The target is the MMS19 nucleotide excision repair protein from Harpellales, possibly a single domain of it. The site is a mostly helical surface with a hydrophobic center and charged edges. The structures and outcomes described here are computational estimates, and none has been measured.

Target sequence: MRERAQIISAMDESQSTSKNNSTETIEEIKQDIVSGRSNLLSYVGELEPYLTSEEATKRVKGMEVLVNILKNLTSNEVNKKTASVLVMFFSLRTSDAVSIPQILDGMWALMNMNDDDEALQRKIVTNVLNKIHVQSYQQRIRNLTFQIIDRYLSIKGKKLINKKTIIDIVTSIDGERDPRNLMLIFDIVTKLVCECDISEAYKASYSNYSI

Starting binder, a 69-residue minibinder: RRRRRDDDDDEEEEEELEVLRRFFKFANDDDDDDDDDDDDEEEIEALFSKLSRRHQRRLNIRLLLRALA

The predicted pose of the binder on its target:
């Protein structure tokens, strides 16, 4: 498929010349997937040489292209099973430190596709917190992590958040000094307090009757 | 000498096959019990982490491609 090989080359050239060319190429990929003329499998296959390269810049480029594709898809193109597989793909890729910014962008895209899927979002949050030391990253990446946490905490009627996850969230926000991040942290802490109050009341009621 | 090289390739292939088996079990499990999923993920990650970084990158893509197929 020469057109797919051209897409990778065009993305490389547009990174050096113009974002408009890159945007047009991604839109063509999106339209091909949405129409059923192609599928995500074919594009991941084209990205494989980049994603497996010994050159960090090529691995980052492959991840950027993949994430840009995902940002332009919906749950219609990425079903629940595929979304779960992609979360695991990103989670296993966290061992490649240069890719962490793209991994977080990809996780965010999957959350946006699945804004009502508690199990998927919990999986994203727990993998991010367990595998990425957020405090080591620049302000934008810390901010994105806090947005991921805040989105998960915003789900109405979710299951009680386990204690380890609460501790991990508190640990991730500790020591933050950036004013925009502190605003997100205020929202996060507010939601955690509400969740803990409900959790404590529920446990106390359950414990009093279960004797 | 040839046996030594063949043995190393076989060991890596067996390790990759075990990761593939556990991953497909994880990816194809449709039940709603998230507790089982957490245990399966930890086993996959433990096996995966034993591989070199190069093999991890290759296997990571192979898992995705086969699940999408």
């Amino acid at each position: 498929m020469r057109e797919r090989a051209q897409i990778i080359s065009a993305m490389d050239e547009s990174q050096s010349t113009s974002k408009n060319n890159s945007t047009e190429t991604i839109e063509e990929i999106k339209q091909d997937i949405v129409s059923g003329r192609s599928n995500l499998l074919s594009y991941v296959g084209e990205l494989e040489p980049y994603l497996t390269s010994e050159e960090a810049t090529k691995r980052v480029k492959g991840m950027e292209v993949l994430v840009n594709i995902l940002k332009n898809l919906t749950s219609n193109e990425v079903n629940k099973k595929t979304a779960s597989v992609l979360v695991m793909f990103f989670s296993l890729r966290t061992s490649d430190a240069v890719s962490i910014p793209q991994i977080l962008d990809g996780m965010w895209a999957l959350m946006n596709m699945n804004d009502d899927d508690e199990a998927l979002q919990r999986k994203i949050v727990t993998n991010v917190l367990n595998k990425i030391h957020v405090q080591s990253y620049q302000q934008r990446i810390r901010n994105l992590t806090f947005q991921i946490i805040d989105r998960y905490l915003s789900i109405k009627g979710k299951k009680l958040i386990n204690k380890k996850t609460i501790i991990d969230i508190v640990t991730s926000i500790d020591g933050e000094r950036d004013p925009r991040n502190l605003m997100l942290i205020f929202d996060i802490v507010t939601k955690l307090v509400c969740e803990c109050d409900i959790s404590e009341a529920y446990k106390a009621s359950y414990s009093n009757y279960s004797i | 000498r040839r046996r030594r090289r063949d043995d190393d390739d076989d060991e890596e292939e067996e390790e990759e096959l075990e990761v593939l088996r556990r991953f497909f079990k994880f990816a194809n499990d449709d039940d709603d019990d998230d507790d089982d999923d957490d245990d399966d993920e930890e086993e996959i990650e433990a096996l995966f982490s034993k591989l070199s970084r190069r093999h991890q990158r290759r296997l990571n893509i192979r898992l995705l491609l086969r699940a999408l197929a």

The binder's third helix runs across the site, while its first two meet the region around target Met88. Each trial edits the working design, the best so far, and is ranked against it for predicted binding.

## Trial 1

What happens with Arg53→Ala and Arg57→His in the third helix?

The rank is essentially unchanged, so the working design stays. Binder Arg53 only grazed target Ser95. His57 gives up a salt bridge to target Glu54 but still lies against target Arg59 and Arg93. Removing a positive charge near Arg59 may offset the lost bridge.

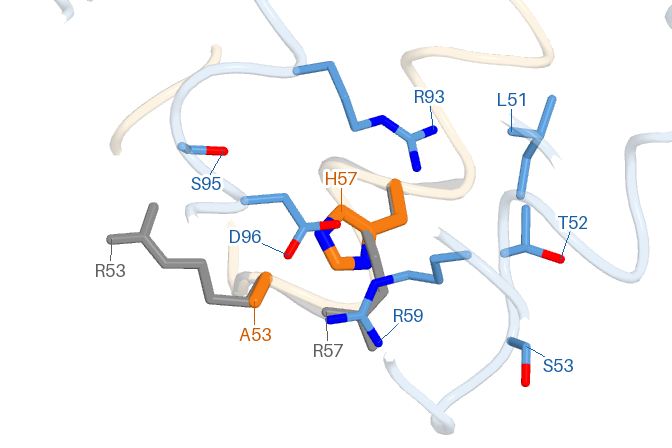
Arg57→His and Arg53→Ala near target Arg59, Arg93 and Ser95, with old side chains gray, new ones orange and target residues blue. Throughout, dashed lines are the polar contacts of just the one model drawn; the text follows the consensus of the predictions, so the two can differ.

## Trial 2

How do Asp37→Lys in the second helix and Leu68→Phe in the third fare?

They rank worse. Binder Leu68 rested on target Leu40, Leu41 and Val44. Phenylalanine keeps only Leu41 and turns toward target Lys81, Thr82 and Val85, suggesting that the ring fits leucine's spot poorly. Position 37 loses a faint contact with target Lys123, and binder Asp34 loses its bridge to target Arg122.

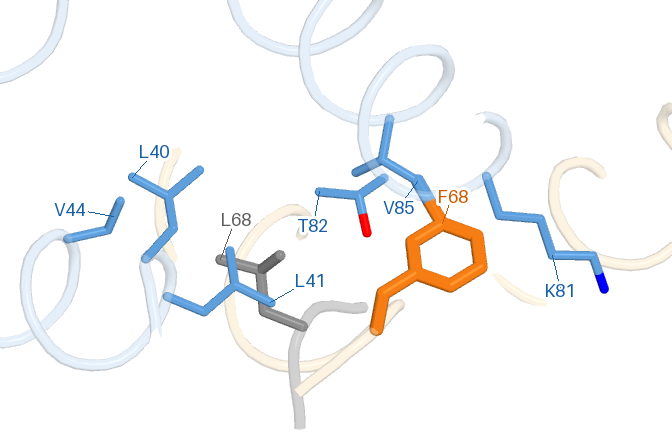
Leu68→Phe among target Leu40, Leu41, Val44, Lys81, Thr82 and Val85.

## Trial 3

What follows from Glu41→Gly, Arg53→Asp and Leu64→Ser?

This variant ranks far worse, with no reliable placement on the target. Binder Leu64 covered target Val44, Leu86 and Phe89, a greasy patch that small, polar serine would probably leave unfilled. Glycine also removes the side chain that bridged to target Lys123 and can destabilize a helix, so the cause is uncertain.

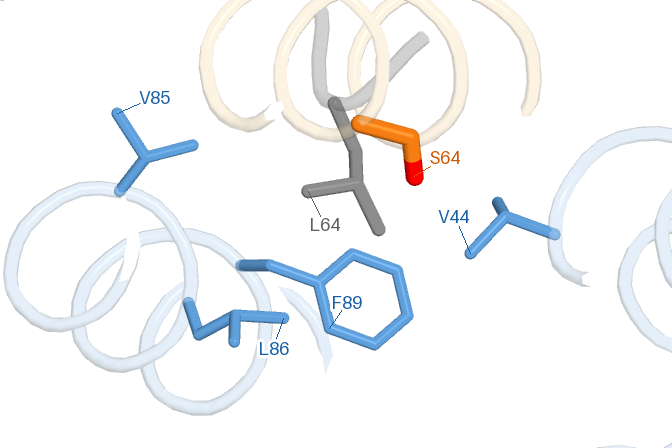
Leu64→Ser, laid onto the earlier pose, near target Val44, Leu86 and Phe89.

## Trial 4

Where do Ala27→Val, Asn60→Phe and Ala69→Leu leave the design?

It ranks far worse, and its position becomes uncertain. Binder Asn60 hydrogen-bonded to target Arg93 and the backbone of target Phe89. A phenyl ring can make neither bond and may crowd the spot, although the two lightly contacting alanines also grow.

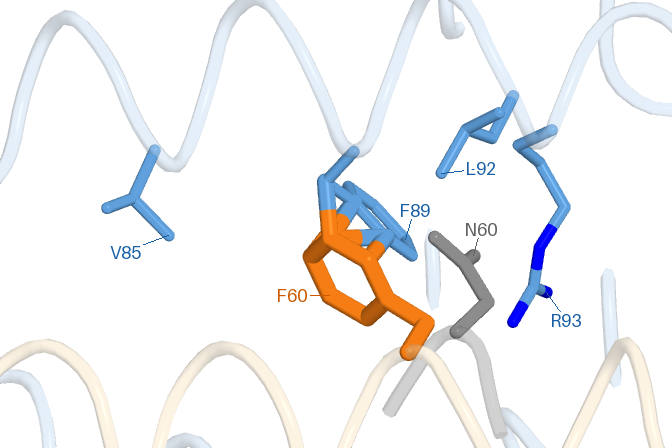
Asn60→Phe beside target Phe89, Leu92 and Arg93.

## Trial 5

What is the effect of Arg54→Gln, Asn60→Gln and Ile61→Leu, all in the third helix?

The result ranks worse. The longer Gln60 still bonds to target Arg93, but its backbone partner shifts from target Phe89 to Leu92. Leu61 trades target Phe89 for Thr52. Binder positions 54 and 57 both lose their salt bridges to target Glu54, and binder Gln56 loses its bond to target Ser95, hinting that the helix sits differently.

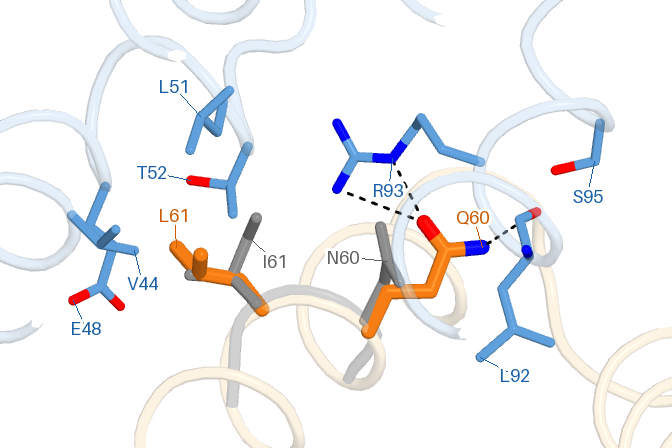
Ile61→Leu and Asn60→Gln near target Glu48, Leu51, Thr52, Leu92 and Arg93.

## Trial 6

How does the binder respond to Arg57→Glu, Leu64→Met and Leu68→Arg?

It ranks far worse, and no dependable complex emerges. Arg68 would bring a charge to the hydrophobic patch of target Leu40, Leu41 and Val44, a plausible cause. However, Glu57 also reverses a charge near target Glu54, and Met64 alters a central contact.

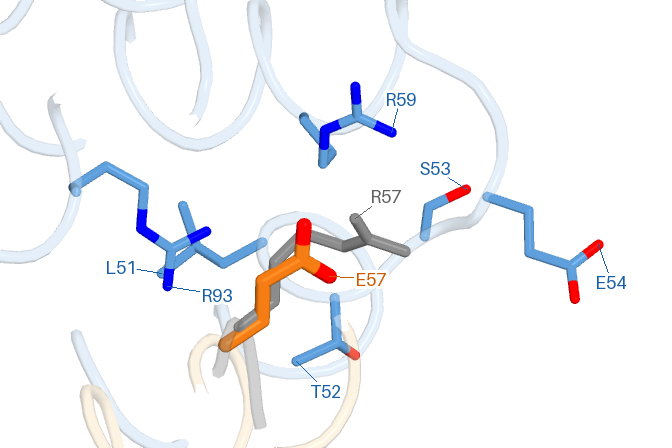
Arg57→Glu near target Glu54, Arg59 and Arg93.

## Trial 7

What comes of Phe26→Leu, Glu41→Met and Leu68→Met, one in each helix?

The variant ranks about level and is not adopted. Binder Leu26 loses hold of target Met88, while Met41 keeps that contact without the salt bridge to target Lys123. Met68 stays on target Leu40 and Leu41, swapping Val44 for Thr82. New contacts from binder Leu64 and Leu65 may compensate.

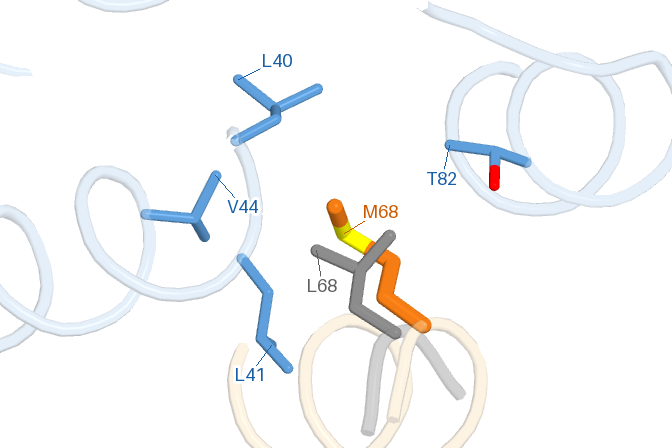
Leu68→Met among target Leu40, Leu41, Val44 and Thr82.

## Trial 8

How do Arg54→Lys, Arg57→Glu and Ala69→Glu compare with the working design?

They rank worse. Binder Glu57 gains a salt bridge to target Arg59 but sits near the like charge of target Asp96. Lys54 only brushes target Glu54, so both original bridges to that residue are gone, and Glu69 lies against hydrophobic target Leu41. The new charge pair apparently cannot repay these costs.

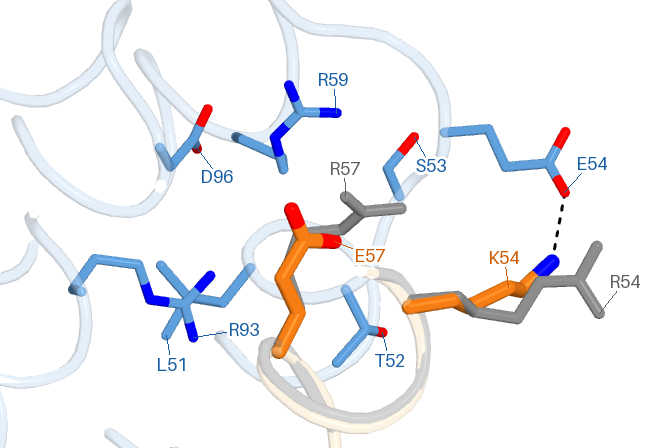
Arg57→Glu and Arg54→Lys near target Glu54, Arg59, Arg93 and Asp96.

## Trial 9

What do Asn60→Lys and Leu63→Ile do?

The pair ranks far worse, leaving the binding arrangement unresolved. Lysine would put a long, positive side chain where binder Asn60 bonded to target Arg93, inviting repulsion. Leu63 had little contact with target Leu92, but isoleucine could still disturb the helix.

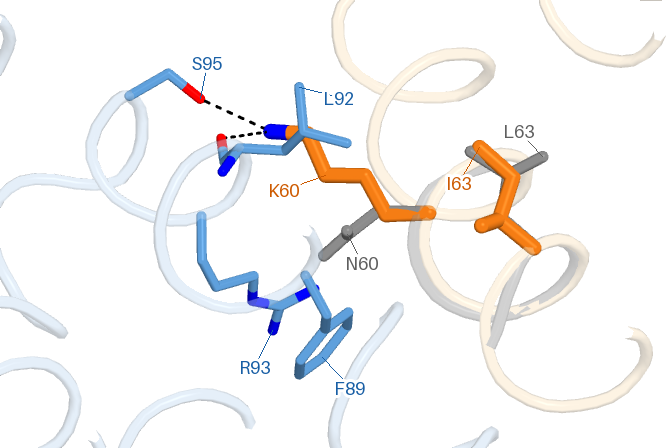
Asn60→Lys and Leu63→Ile near target Phe89, Leu92 and Arg93.

## Trial 10

What if Phe48→Leu in the second helix accompanies Arg58→Tyr in the third?

The design ranks worse. Leu48 still meets target Leu92, though probably with less surface than the ring offered. Binder Arg58 lay against target Thr52, whereas tyrosine only skims it and target Glu48. Binder Phe23 and Ile61 also lose hydrophobic contacts.

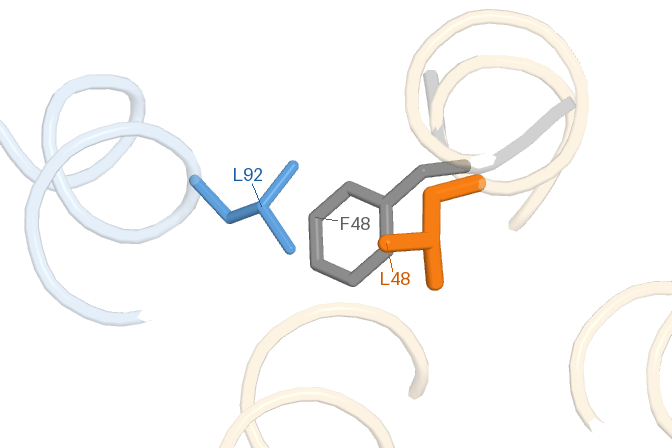
Phe48→Leu beside target Leu92.

## Trial 11

How does the combination of Phe26→Trp and Asn60→Ser perform?

It ranks better and becomes the working design. In the first helix, the larger Trp26 extends from target Met88 onto Val85, likely burying more hydrophobic surface. Ser60 drops the backbone bond to target Phe89 but still touches that residue and bonds to target Arg93. Either edit, or both, may be responsible.

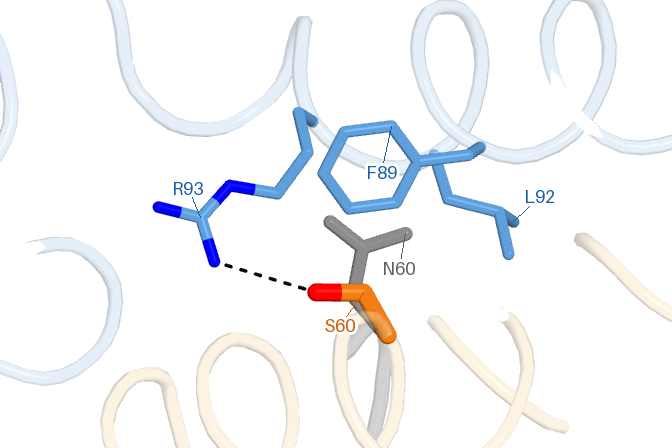
Asn60→Ser near target Phe89, Leu92 and Arg93.

## Trial 12

What happens when the third helix takes Ile61→Lys and Leu63→Asn?

The variant ranks far worse and cannot be placed with confidence. Binder Ile61 sat against target Glu48, Leu51 and Phe89. Despite the nearby glutamate, these largely nonpolar surroundings probably disfavor lysine. Asn63 may also weaken the helix.

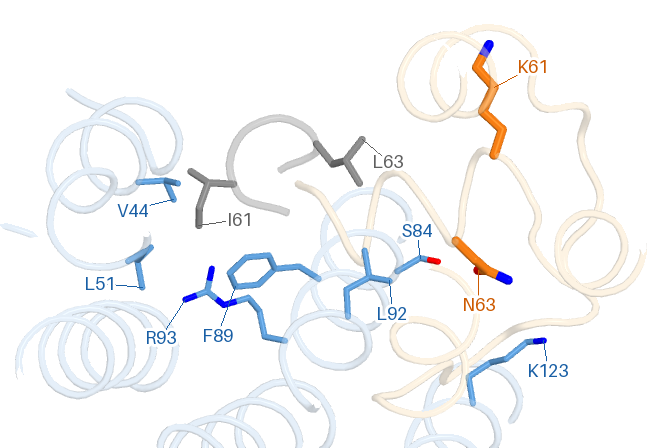
Ile61→Lys and Leu63→Asn, laid onto the earlier pose, near target Leu51, Phe89 and Leu92.

## Trial 13

How do Trp26→Phe and Ile61→Tyr turn out?

Together they rank worse. Phe26 keeps target Met88 but no longer reaches Val85. Tyr61 leaves target Phe89 and adds a hydrogen bond to the backbone of target Val44, while binder Arg57 and Ser60 lose close packing with target Arg93. The bulky ring may be nudging the helix aside.

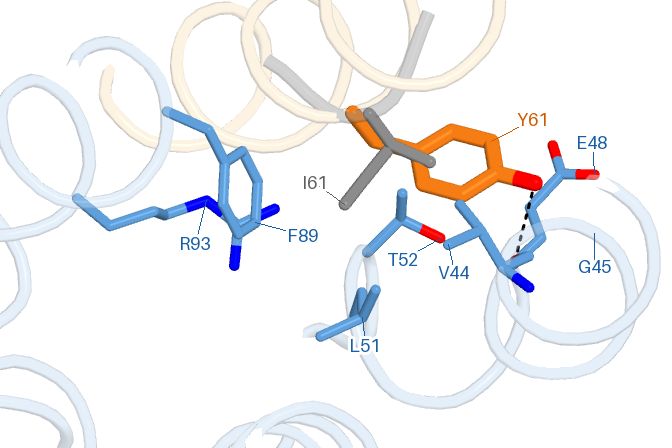
Ile61→Tyr among target Val44, Glu48, Leu51, Thr52 and Phe89.

## Trial 14

What results from Glu45→Leu in the second helix with Ser60→Gly in the third?

This version ranks worse. Leu45 finds target Met88 and Leu92 but forfeits the salt bridge to target Lys131. Gly60 hardly reaches target Phe89 and has no hydroxyl to offer target Arg93. The added hydrophobic contact seems insufficient to replace these polar links.

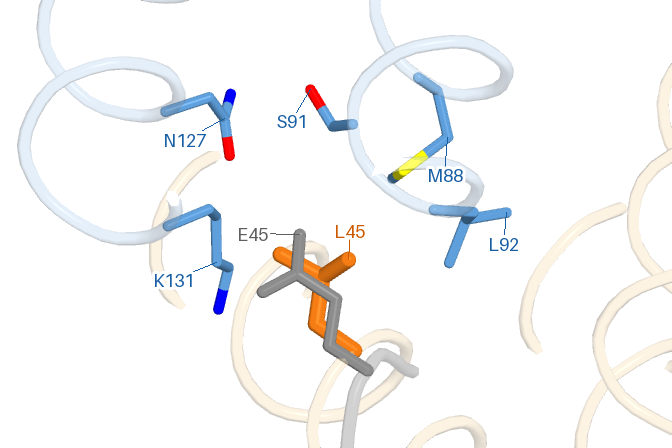
Glu45→Leu near target Met88, Leu92 and Lys131.

## Trial 15

Where does a variant with Leu20→Met, Arg58→Lys and Ile61→Val land?

It ranks better, and all three edits enter the working design. Binder position 20 has no lasting target contact before or after, and Lys58 meets target Thr52 as arginine did. Val61 keeps target Glu48 and Leu51 and exchanges Phe89 for Thr52. Leu61 made the same exchange in a variant that ranked worse, so these contacts alone do not explain the gain.

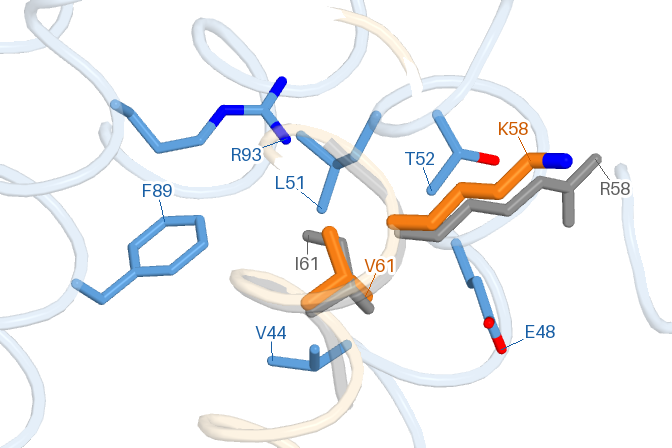
Ile61→Val and Arg58→Lys near target Glu48, Leu51, Thr52 and Phe89.

## Trial 16

What do Glu45→Tyr and Leu64→Trp bring?

The design ranks worse. Tyr45 leans on target Leu92 and Lys131 without a salt bridge, though binder Glu42 picks one up. Trp64 keeps leucine's partners and adds target Leu40, Leu66 and Val85, but binder Leu68 loses target Leu40 and Val44. The large ring appears to gain contact at its neighbor's expense.

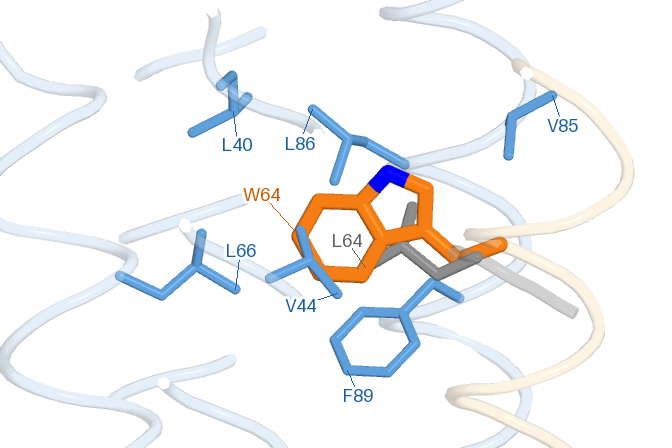
Leu64→Trp among target Leu40, Val44, Leu66, Val85, Leu86 and Phe89.

## Trial 17

How does the binder fare with Ile44→Val, Phe48→Thr and Leu68→Met?

It ranks far worse. Val44 of the binder meets target Met88, Thr48 still touches target Leu92, and Met68 adds target Thr82 to leucine's partners. Binder Arg57 loses its backbone bond to target Arg93, but the contacts hardly account for so large a drop. Since Met68 was tolerated in trial 7, suspicion falls on the two smaller second-helix residues.

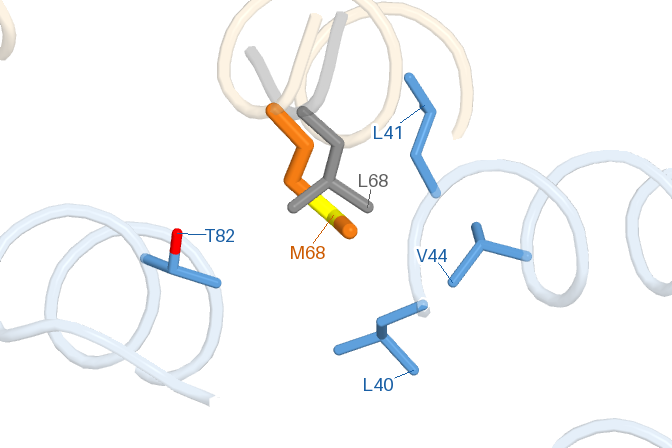
Leu68→Met beside target Leu40, Leu41, Val44 and Thr82.

## Trial 18

What is the outcome of Trp26→Leu, Gln56→Leu and Lys58→Asn?

The variant ranks far worse. Leu26 touches target Met88 but not Val85, Leu56 cannot keep the hydrogen bond to target Ser95, and Asn58 stays on target Thr52. Binder Glu41 also loses target Met88 and Lys123. Several supports weaken together, so no single edit can be blamed.

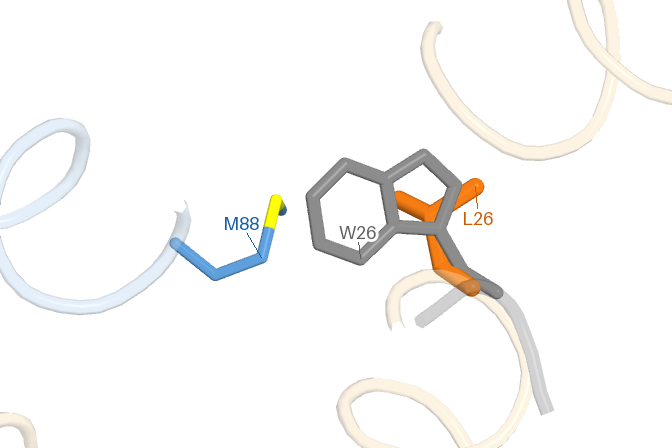
Trp26→Leu beside target Met88, with the old binder laid onto the new pose.

## The final design

The best design comes from trial 15 and carries Leu20→Met, Phe26→Trp, Arg58→Lys, Asn60→Ser and Ile61→Val. It ranks far better than the start, with a confidently predicted interface.

Final sequence: RRRRRDDDDDEEEEEELEVMRRFFKWANDDDDDDDDDDDDEEEIEALFSKLSRRHQRKLSVRLLLRALA

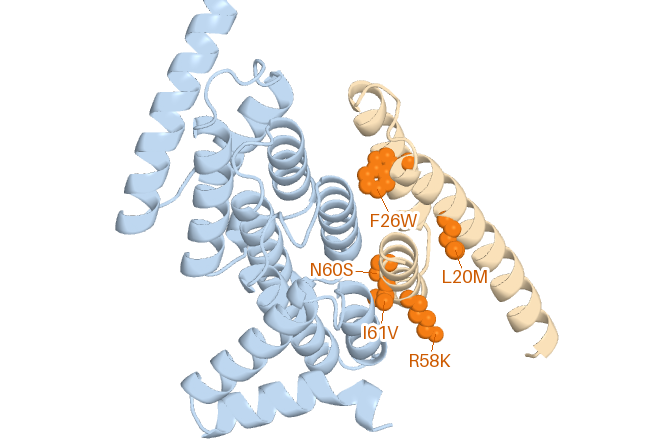
The whole final complex, with the target pale blue, the binder pale orange and side chains that differ from the start as orange spheres.

## What this target wants

Because every trial combines edits, preferences at single positions remain inferences. The predictions favor a third helix that lays aliphatic side chains across target Leu40, Leu41, Val44, Leu51, Leu86 and Phe89: valine at binder position 61 and leucines at 64, 65 and 68. Variants with charges, serine or aromatic rings at the tested positions in this strip all rank worse. At binder position 60, the predictions favor a small polar residue that can bond to target Arg93, over a long or bulky one or glycine.

Aromatic side chains appear better suited to the other helices, with binder Trp26 over target Val85 and Met88, Phe23 on Met88, and Phe48 on target Leu92. At the edges, the favored design pairs binder Glu45 with target Lys131, Gln56 with target Ser95, and Arg54 and Arg57 with target Glu54. Binder Glu41 bridges to target Lys123, though that bridge and the one from Arg57 each look replaceable. The predictions argue against making position 57 acidic, shrinking Trp26 or Phe48, or trading the polar edge contacts at 45 and 56 for extra hydrophobic surface.